An aspartate stood out on this surface of the Salmonella enterica sugar kinase, a negative charge beside an exposed β-strand and the largely hydrophobic faces of nearby helices. The kinase was the target for an 85-residue minibinder. All structures and binding effects described here were predictions drawn from computer-built interfaces, and none was measured.

Target sequence: MPYARRLAFVKENGGTISFDPNIRKEMLKIREMSQAFEYILDYTDFFLPSDGELDYFGLSKSRDEEKIVARLHKRGIAHVIIKRGARGASYYSKDEQHHVAGYPVKVVDPTGAGDCFGATFVSLFLAGYSVPDALAHANAAGSLAISARGPMEGTSTLAQIKELMRQQN

Starting binder sequence: MNNFDFFSKEEQEELKKKQEELKKKMKDKKIELDFSIFIFWPNGKPIIKFDAKKGEVEVPPNDDNEDEIFEISEFLLDLFIDFLN

In silico complex, binder last:
Amino acid sequence: MPYARRLAFVKENGGTISFDPNIRKEMLKIREMSQAFEYILDYTDFFLPSDGELDYFGLSKSRDEEKIVARLHKRGIAHVIIKRGARGASYYSKDEQHHVAGYPVKVVDPTGAGDCFGATFVSLFLAGYSVPDALAHANAAGSLAISARGPMEGTSTLAQIKELMRQQN
Amino acid sequence: MNNFDFFSKEEQEELKKKQEELKKKMKDKKIELDFSIFIFWPNGKPIIKFDAKKGEVEVPPNDDNEDEIFEISEFLLDLFIDFLN
């Protein structure tokens, strides 16, 4: 299709699109890619920025997180998850807010931690888990991915995730 | 197993070619991307991960929808190839 309607096909069939932006100031040349990002955002259901990325999506110098999230909701993004690294994560929808603390783990390799977090959260949410439960599991999955024994490609099993959560209780 | 074993040989070669083209454009322009896009079916199973840092598409094992998954994978690669021109 010449309209770039491929993501519309996903949505029409009840599919879900999750976008982890991870955008940096050094990418000034990629600013010309704004049309592609605007296209992805128009179809995004779950948007998972880190704390440091919120300024990219703000209109003003204000670092008011709730105002930025409200603008994302007005854009049609129903689920916003702000990743805070070792400080955990926060979830926002129109009706709910939930926060989880980080797990104190030794950082070995942070590669893929955000992807593990995002994939775990959205999969469990879509499987019917409550937001607090899905958020806690995703936080544990991300922590396992950065530990000395975490697998690379988000291959943590549910058993591994629950064991980490058990150890902190 | 392999990310693309689900696809025909021709489809595998086409996706690998587009991945190499995207990686080359990022390298030549000295651009580092680090975003990810995941697509899930309604049952919560992931169907596609676009990993911009690698310049790659990952397709978990699937039983159905080869043509649709190939088309979405190709579109995601083409989208960013075209905007890096």

In the starting model, the binder's first strand paired with the target's strand, with backbone hydrogen bonds from binder S36, F38 and F40 to target D20, S18 and T16, respectively. The binder's second strand passed the aspartate, target D115, and its second helix lay against target residues including F9, V10, M33 and Y39. Every substitution below was made in the binder, on the running best, which at first was the starting design.

The model suggested that K49->L left affinity for the target about where it was. K49, on the binder's second strand, had packed against target D115 and formed a salt bridge with it, whereas leucine made no lasting contact. The ion pair therefore seemed dispensable, perhaps because burying charges costs nearly as much as pairing them returns. The substitution was not kept.

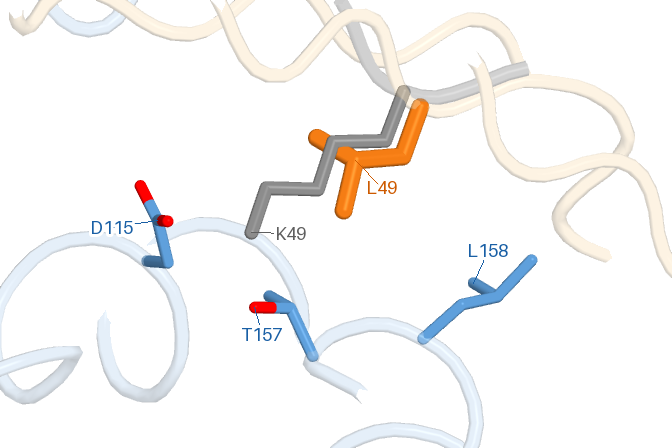
K49->L is shown with target D115, T157 and L158, with the old side chain in gray, the new one in orange and the target's residues in blue. Each close-up shows one of several predicted models, with close polar atoms joined by dashes; the discussion ignores those that don't recur across predictions.

The E71->D variant was predicted to be about as good a binder as the running best. E71, in the second helix, had no persistent contact with the target, and the shorter aspartate only grazed target R6. Keeping the charge while trimming a peripheral side chain apparently changed little, and E71 stayed.

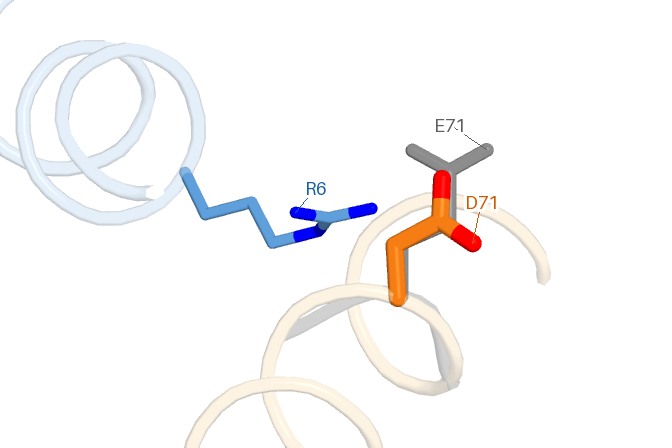
E71->D is shown with target R6.

Introducing L33->I, I37->V and E68->D was expected to lower binding. In the loop before the first strand, I33 reached target M27 and M33, where leucine had made no steady contact. On the strand, V37 still packed against target F19 and I40, and in the second helix D68 still met target F9. Binder W41 also gained target G15. These contacts did not explain the decline. Valine may have filled its hydrophobic site less completely, but the three substitutions could not be separated, and all were dropped.

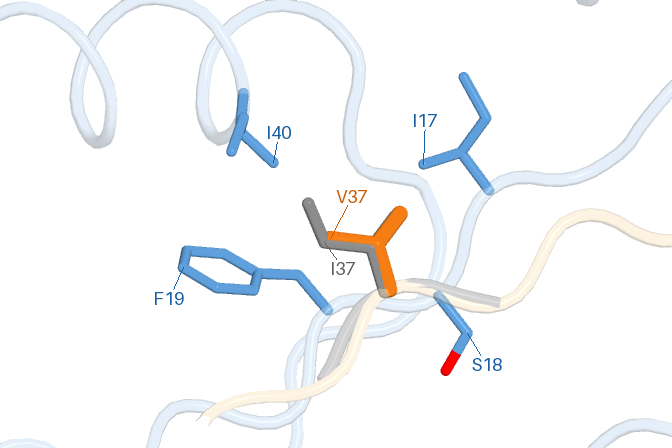
I37->V is shown with target I17, S18, F19 and I40.

With I37->L and E56->I, the binder was predicted to hold the target less avidly. Leucine kept target F19 but exchanged target I40 for I17, and binder F40 lost its packing on target S123. Position 56, on the third strand, made no regular contact with either side chain. Leucine matches isoleucine in size but branches farther from the backbone, so a poorer fit was plausible, although an indirect effect of I56 remained possible. Neither was retained.

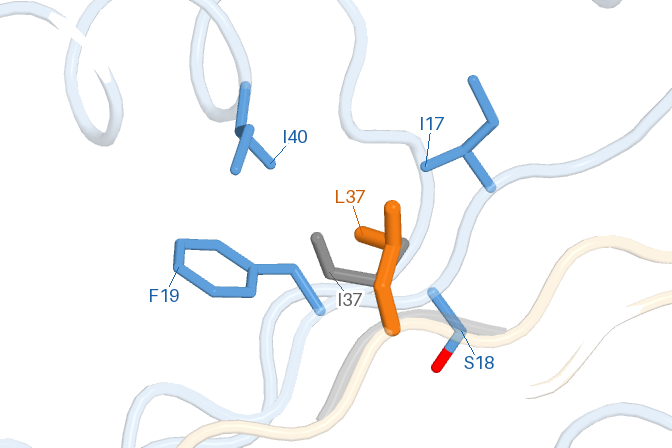
I37->L is shown with target I17, S18, F19 and I40.

The model suggested that L33->F left affinity essentially unchanged. The ring reached from the loop to target M33, giving this position a contact that leucine had lacked. Aromatic rings often pack well against methionine, but here the contact brought no evident benefit, and L33 remained.

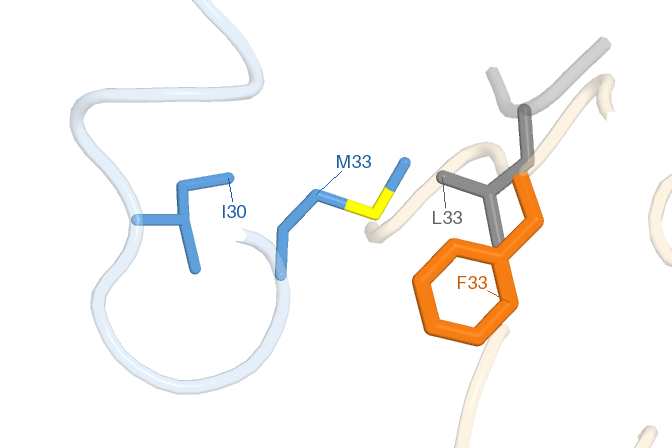
L33->F is shown with target I30 and M33.

The variant carrying F40->Y, K49->Y and D78->S was computed to be a better binder than the running best. Y40 preserved the backbone hydrogen bond to target T16 and the packing on target V122 and L126, while its packing shifted from target S123 to T16. Binder G44 lost its backbone hydrogen bond to S123. Y49 still packed on target D115, with a hydrogen bond replacing the salt bridge. Position 78, in the second helix, had no stable contact before or after.

Tyrosine offers a broad ring and a hydroxyl, which could suit both sites, where polar groups border nonpolar surface. No single substitution could be credited, and all three entered the running best.

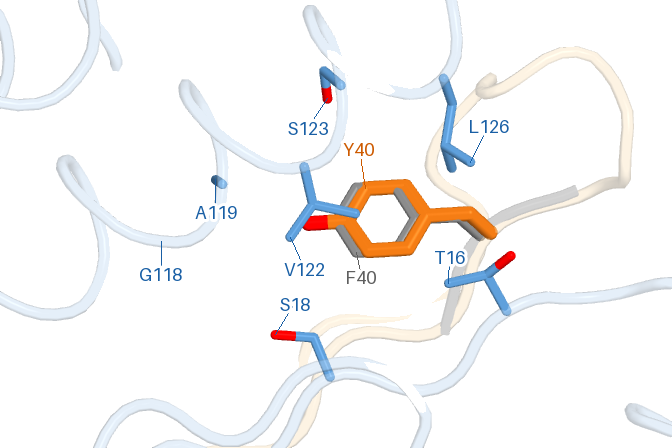
F40->Y is shown with target T16, S18, A119, V122, S123 and L126.

Introducing I37->V, E71->D and L76->K was predicted to lower binding sharply. In the running best, I37 packed on target F19 and I40, E71 now lay against target R5, and L76 in the second helix brushed target L7. The variant could not be placed reliably on the target, so its new contacts were unknown. E71->D had been tolerated on the earlier design, which pointed suspicion toward the smaller V37 or a lysine charge on the helix's hydrophobic face. All three were discarded.

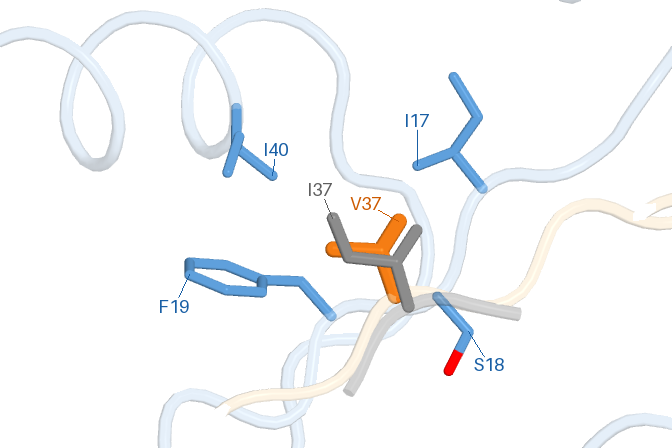
I37->V is shown with target I17, S18, F19 and I40.

With I37->T alone, the modelled binder gripped the target less avidly. Isoleucine's packing on target F19 and I40 gave way to glancing contacts with those residues and with target I17 and S18. Binder D34 also changed its hydrogen bond with target N22 to one between the two backbones. Threonine retains the β-branch but is smaller and polar, which suggested that this site needed a well-fitting hydrocarbon side chain. That reading also fitted the valine and leucine variants, and I37 was kept.

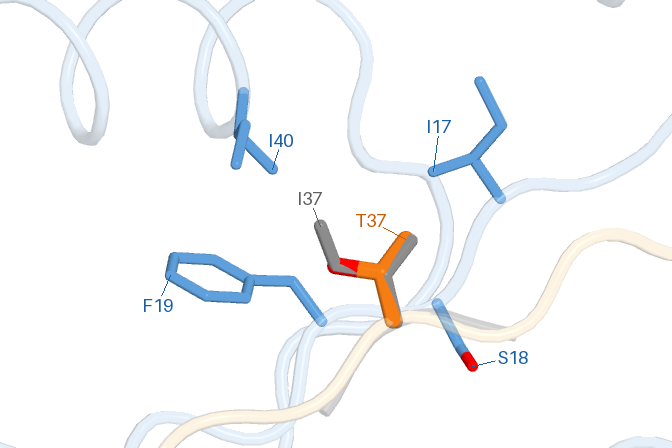
I37->T is shown with target I17, S18, F19 and I40.

The model suggested that D34->A with N43->G left affinity higher than before. In the loop entering the first strand, A34 kept both the backbone hydrogen bond and the packing with target N22, so neither required a carboxylate. In the loop after that strand, G43 lightly touched target L126, where asparagine had made no sustained contact. Binder I31, L33 and W41 gained packing on target I30, M27 and V10, respectively. Removing a charge and giving a tight turn glycine's backbone freedom may have helped the segment settle, though their contributions were not separated. Both were carried forward.

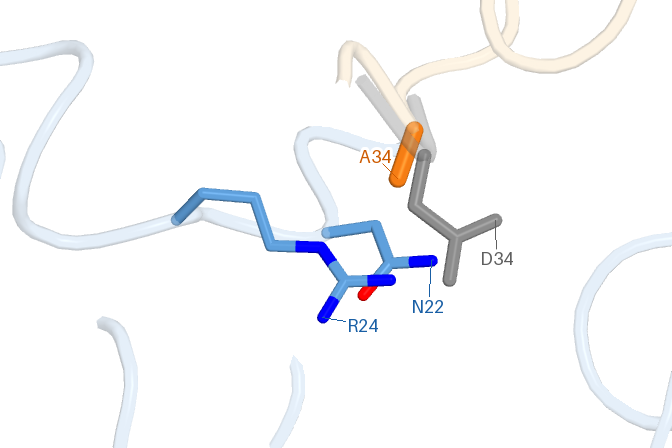
D34->A is shown with target N22 and R24.

The variant combining L33->R, Y40->F and F83->Y was predicted to be a far worse binder than the running best. R33 left target M27, hydrogen-bonded to target N22, packed on N22 and R24, and formed a salt bridge with target E53. F40 kept its backbone bond but traded packing on target T16 for S123. Near the end of the second helix, Y83 held target A36 while losing target E32 and Q35.

Binder L79 gained target I40, but binder I31, A34 and W41 lost their packing on target I30, N22 and V10. The new polar contacts evidently did not compensate for what was disturbed. The cost could not be assigned to one substitution, and none was adopted.

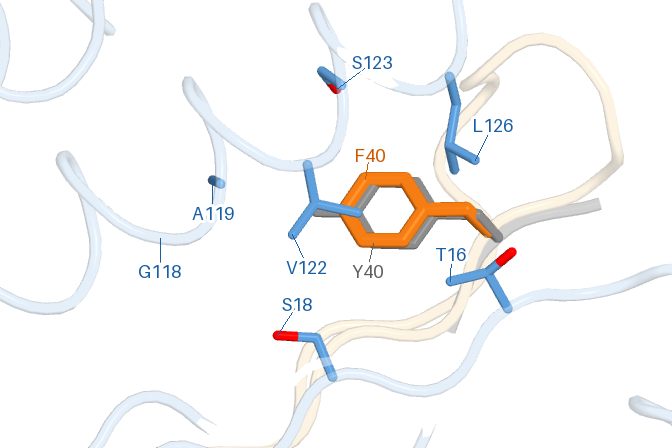
Y40->F is shown with target T16, S18, A119, V122, S123 and L126.

Introducing I39->R was expected to reduce binding severely. I39 had packed on target V10 from within the paired strand, and with arginine there the model found no dependable bound arrangement. A long, charged side chain probably could not be accommodated against this hydrophobic surface without disrupting the pairing. Isoleucine stayed.

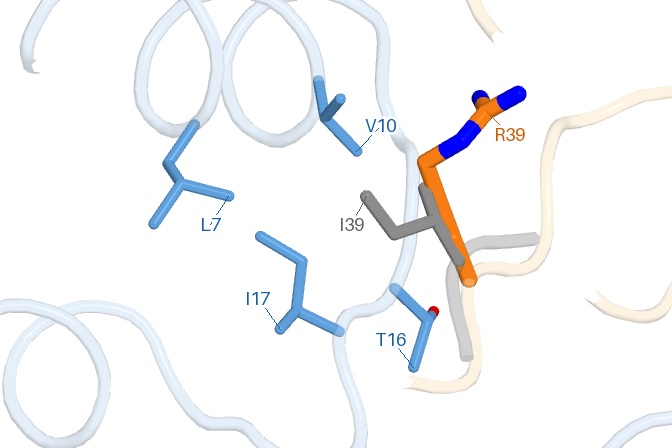
I39->R is shown with target L7, V10, T16 and I17.

With P42->S and G43->I, the binder was predicted to bind much less avidly. P42 had rested on target G14, and G43 had skimmed target L126. No trustworthy complex emerged for the variant. Proline restrains the backbone, while glycine permits angles that isoleucine strongly disfavors, so replacing both may have distorted the turn between the first two strands. The pair was rejected.

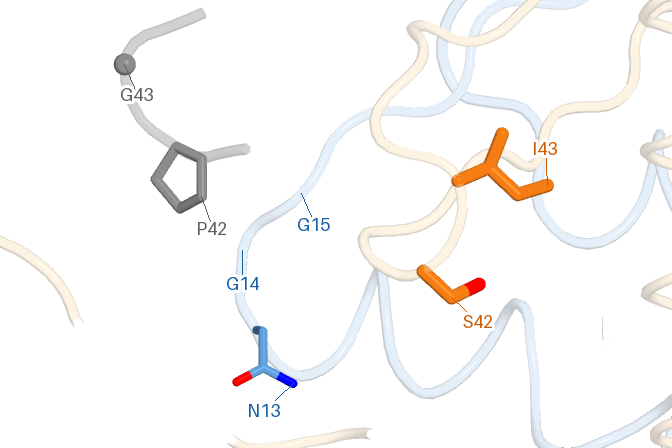
P42->S and G43->I are shown with target N13, G14 and G15, with the variant overlaid on the earlier design's pose.

The model suggested that L33->A, W41->Y and I72->F together left affinity roughly where it was. A33 gave up target M27 and only just reached target M33, while Y41, on the first strand, lost tryptophan's contact with target V10. In the second helix, F72 kept V10 and added target F9.

Elsewhere, binder I31 and F35 gained target M33, and binder Y40 hydrogen-bonded to target S18. Binder E68 and F75 lost target F9 and Y39, and binder K53 no longer sat near the like charge of target R24. Gains and losses may have cancelled, and the running best was unchanged.

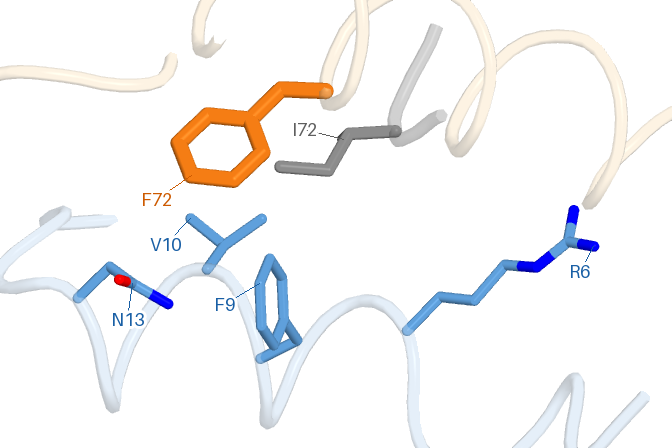
I72->F is shown with target R6, F9, V10 and N13.

The W41->R variant was computed to bind about as well as the running best. Arginine gave up the packing on target V10 and made only a faint contact with target L126. Binder G44 regained its backbone hydrogen bond to target S123, and binder K53 was again clear of target R24. Unlike position 39, this position tolerated a charge, probably because its side chain could turn toward solvent. W41 was retained.

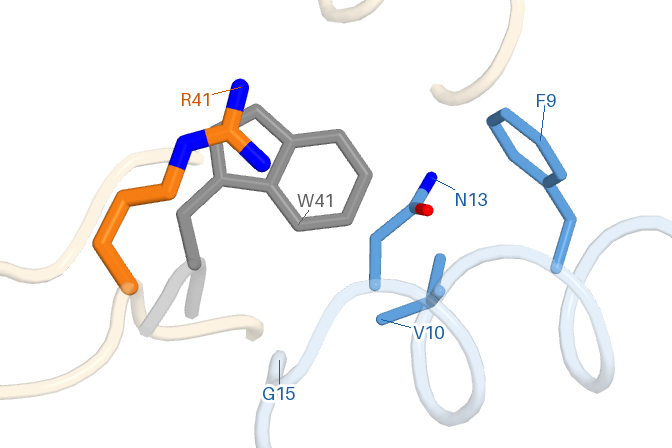
W41->R is shown with target F9, V10, N13 and G15.

Introducing E32->W was predicted to lower binding. Binder E32, in the loop before the first strand, had lightly touched target R24 and M27, and tryptophan kept only a marginal contact with R24. Binder W41 gained target N13 and G15, but binder L33 lost target M27, and binder Y49 lost both its hydrogen bond and its packing with target D115. The bulky ring may have shifted the binder while removing a favorable negative charge near the arginine. It was not kept.

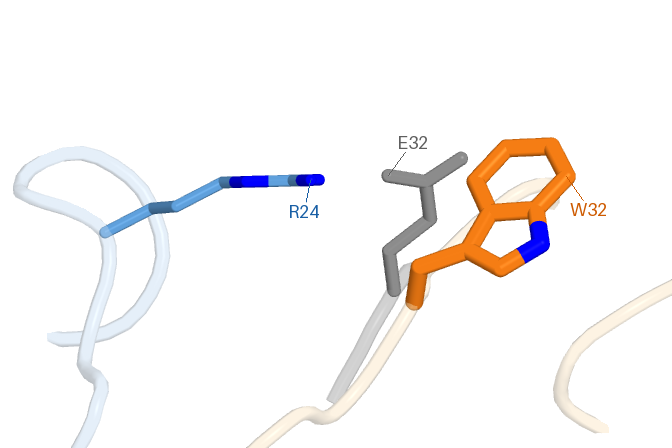
E32->W is shown with target R24.

With F83->A, the binder was predicted to bind the target more avidly. Phenylalanine had packed on target E32, Q35 and A36, whereas alanine sat against target E32 and M33. On the same binder helix, L79 exchanged target Y39 for A36 and I40, and F80 gained target F37. Binder I31 lost target I30, and the like-charge approach of binder K53 to target R24 disappeared. The ring had probably held the two helices apart, and removing it let neighboring side chains seat more deeply. This variant became the running best.

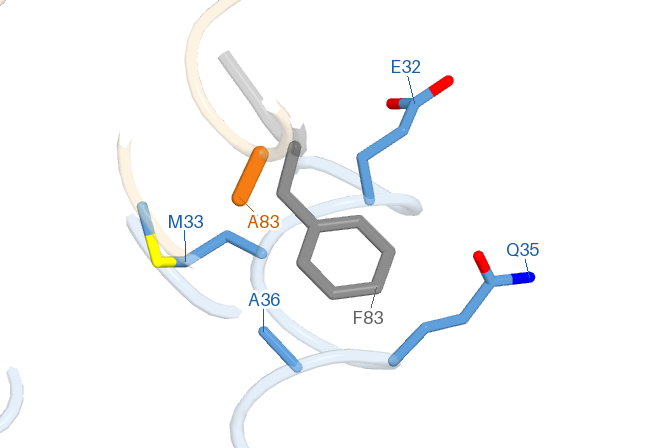
F83->A is shown with target E32, M33, Q35 and A36.

The best design overall thus carried D34->A, F40->Y, N43->G, K49->Y, D78->S and F83->A. It was predicted to bind far better than the starting design, and its interface was modelled with confidence.

Final binder sequence: MNNFDFFSKEEQEELKKKQEELKKKMKDKKIELAFSIFIYWPGGKPIIYFDAKKGEVEVPPNDDNEDEIFEISEFLLSLFIDALN

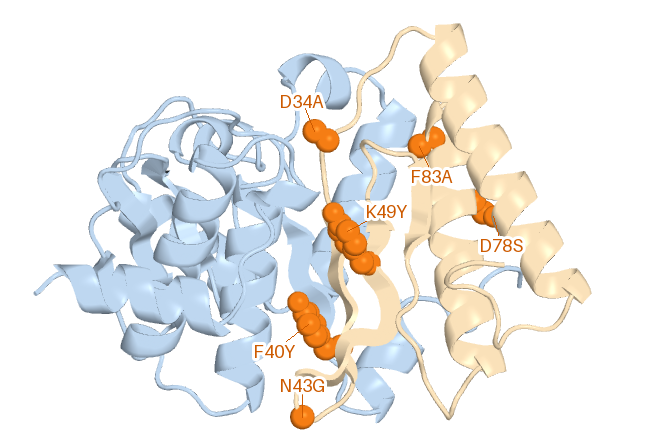
The whole final complex is shown with the target in pale blue, the binder in pale orange and the side chains that differ from the start as orange spheres.

For this target, the predictions favored a binder strand paired through positions 36, 38 and 40 with target D20, S18 and T16. They favored isoleucine at binder 37 against target F19 and I40, and a hydrophobic residue at binder 39 against target V10. Binder F35 and F38 added aromatic packing, though neither was varied. Tyrosines at binder 40 and 49, facing target V122 and L126 and target D115, were favored as part of a combined change, as were alanine at 34 and glycine after P42.

Along the second helix, the models favored nonpolar packing from binder I72, F75, L79, F80 and L84, with a small residue at 83 and no clear reward for extra bulk at 33 or 72. In the preceding loop region they preferred binder E32, which in the final model formed a salt bridge with target R24, over tryptophan. The changes to avoid were a polar residue at binder 37, a charge at 39 and joint replacement of the proline and glycine at 42 and 43.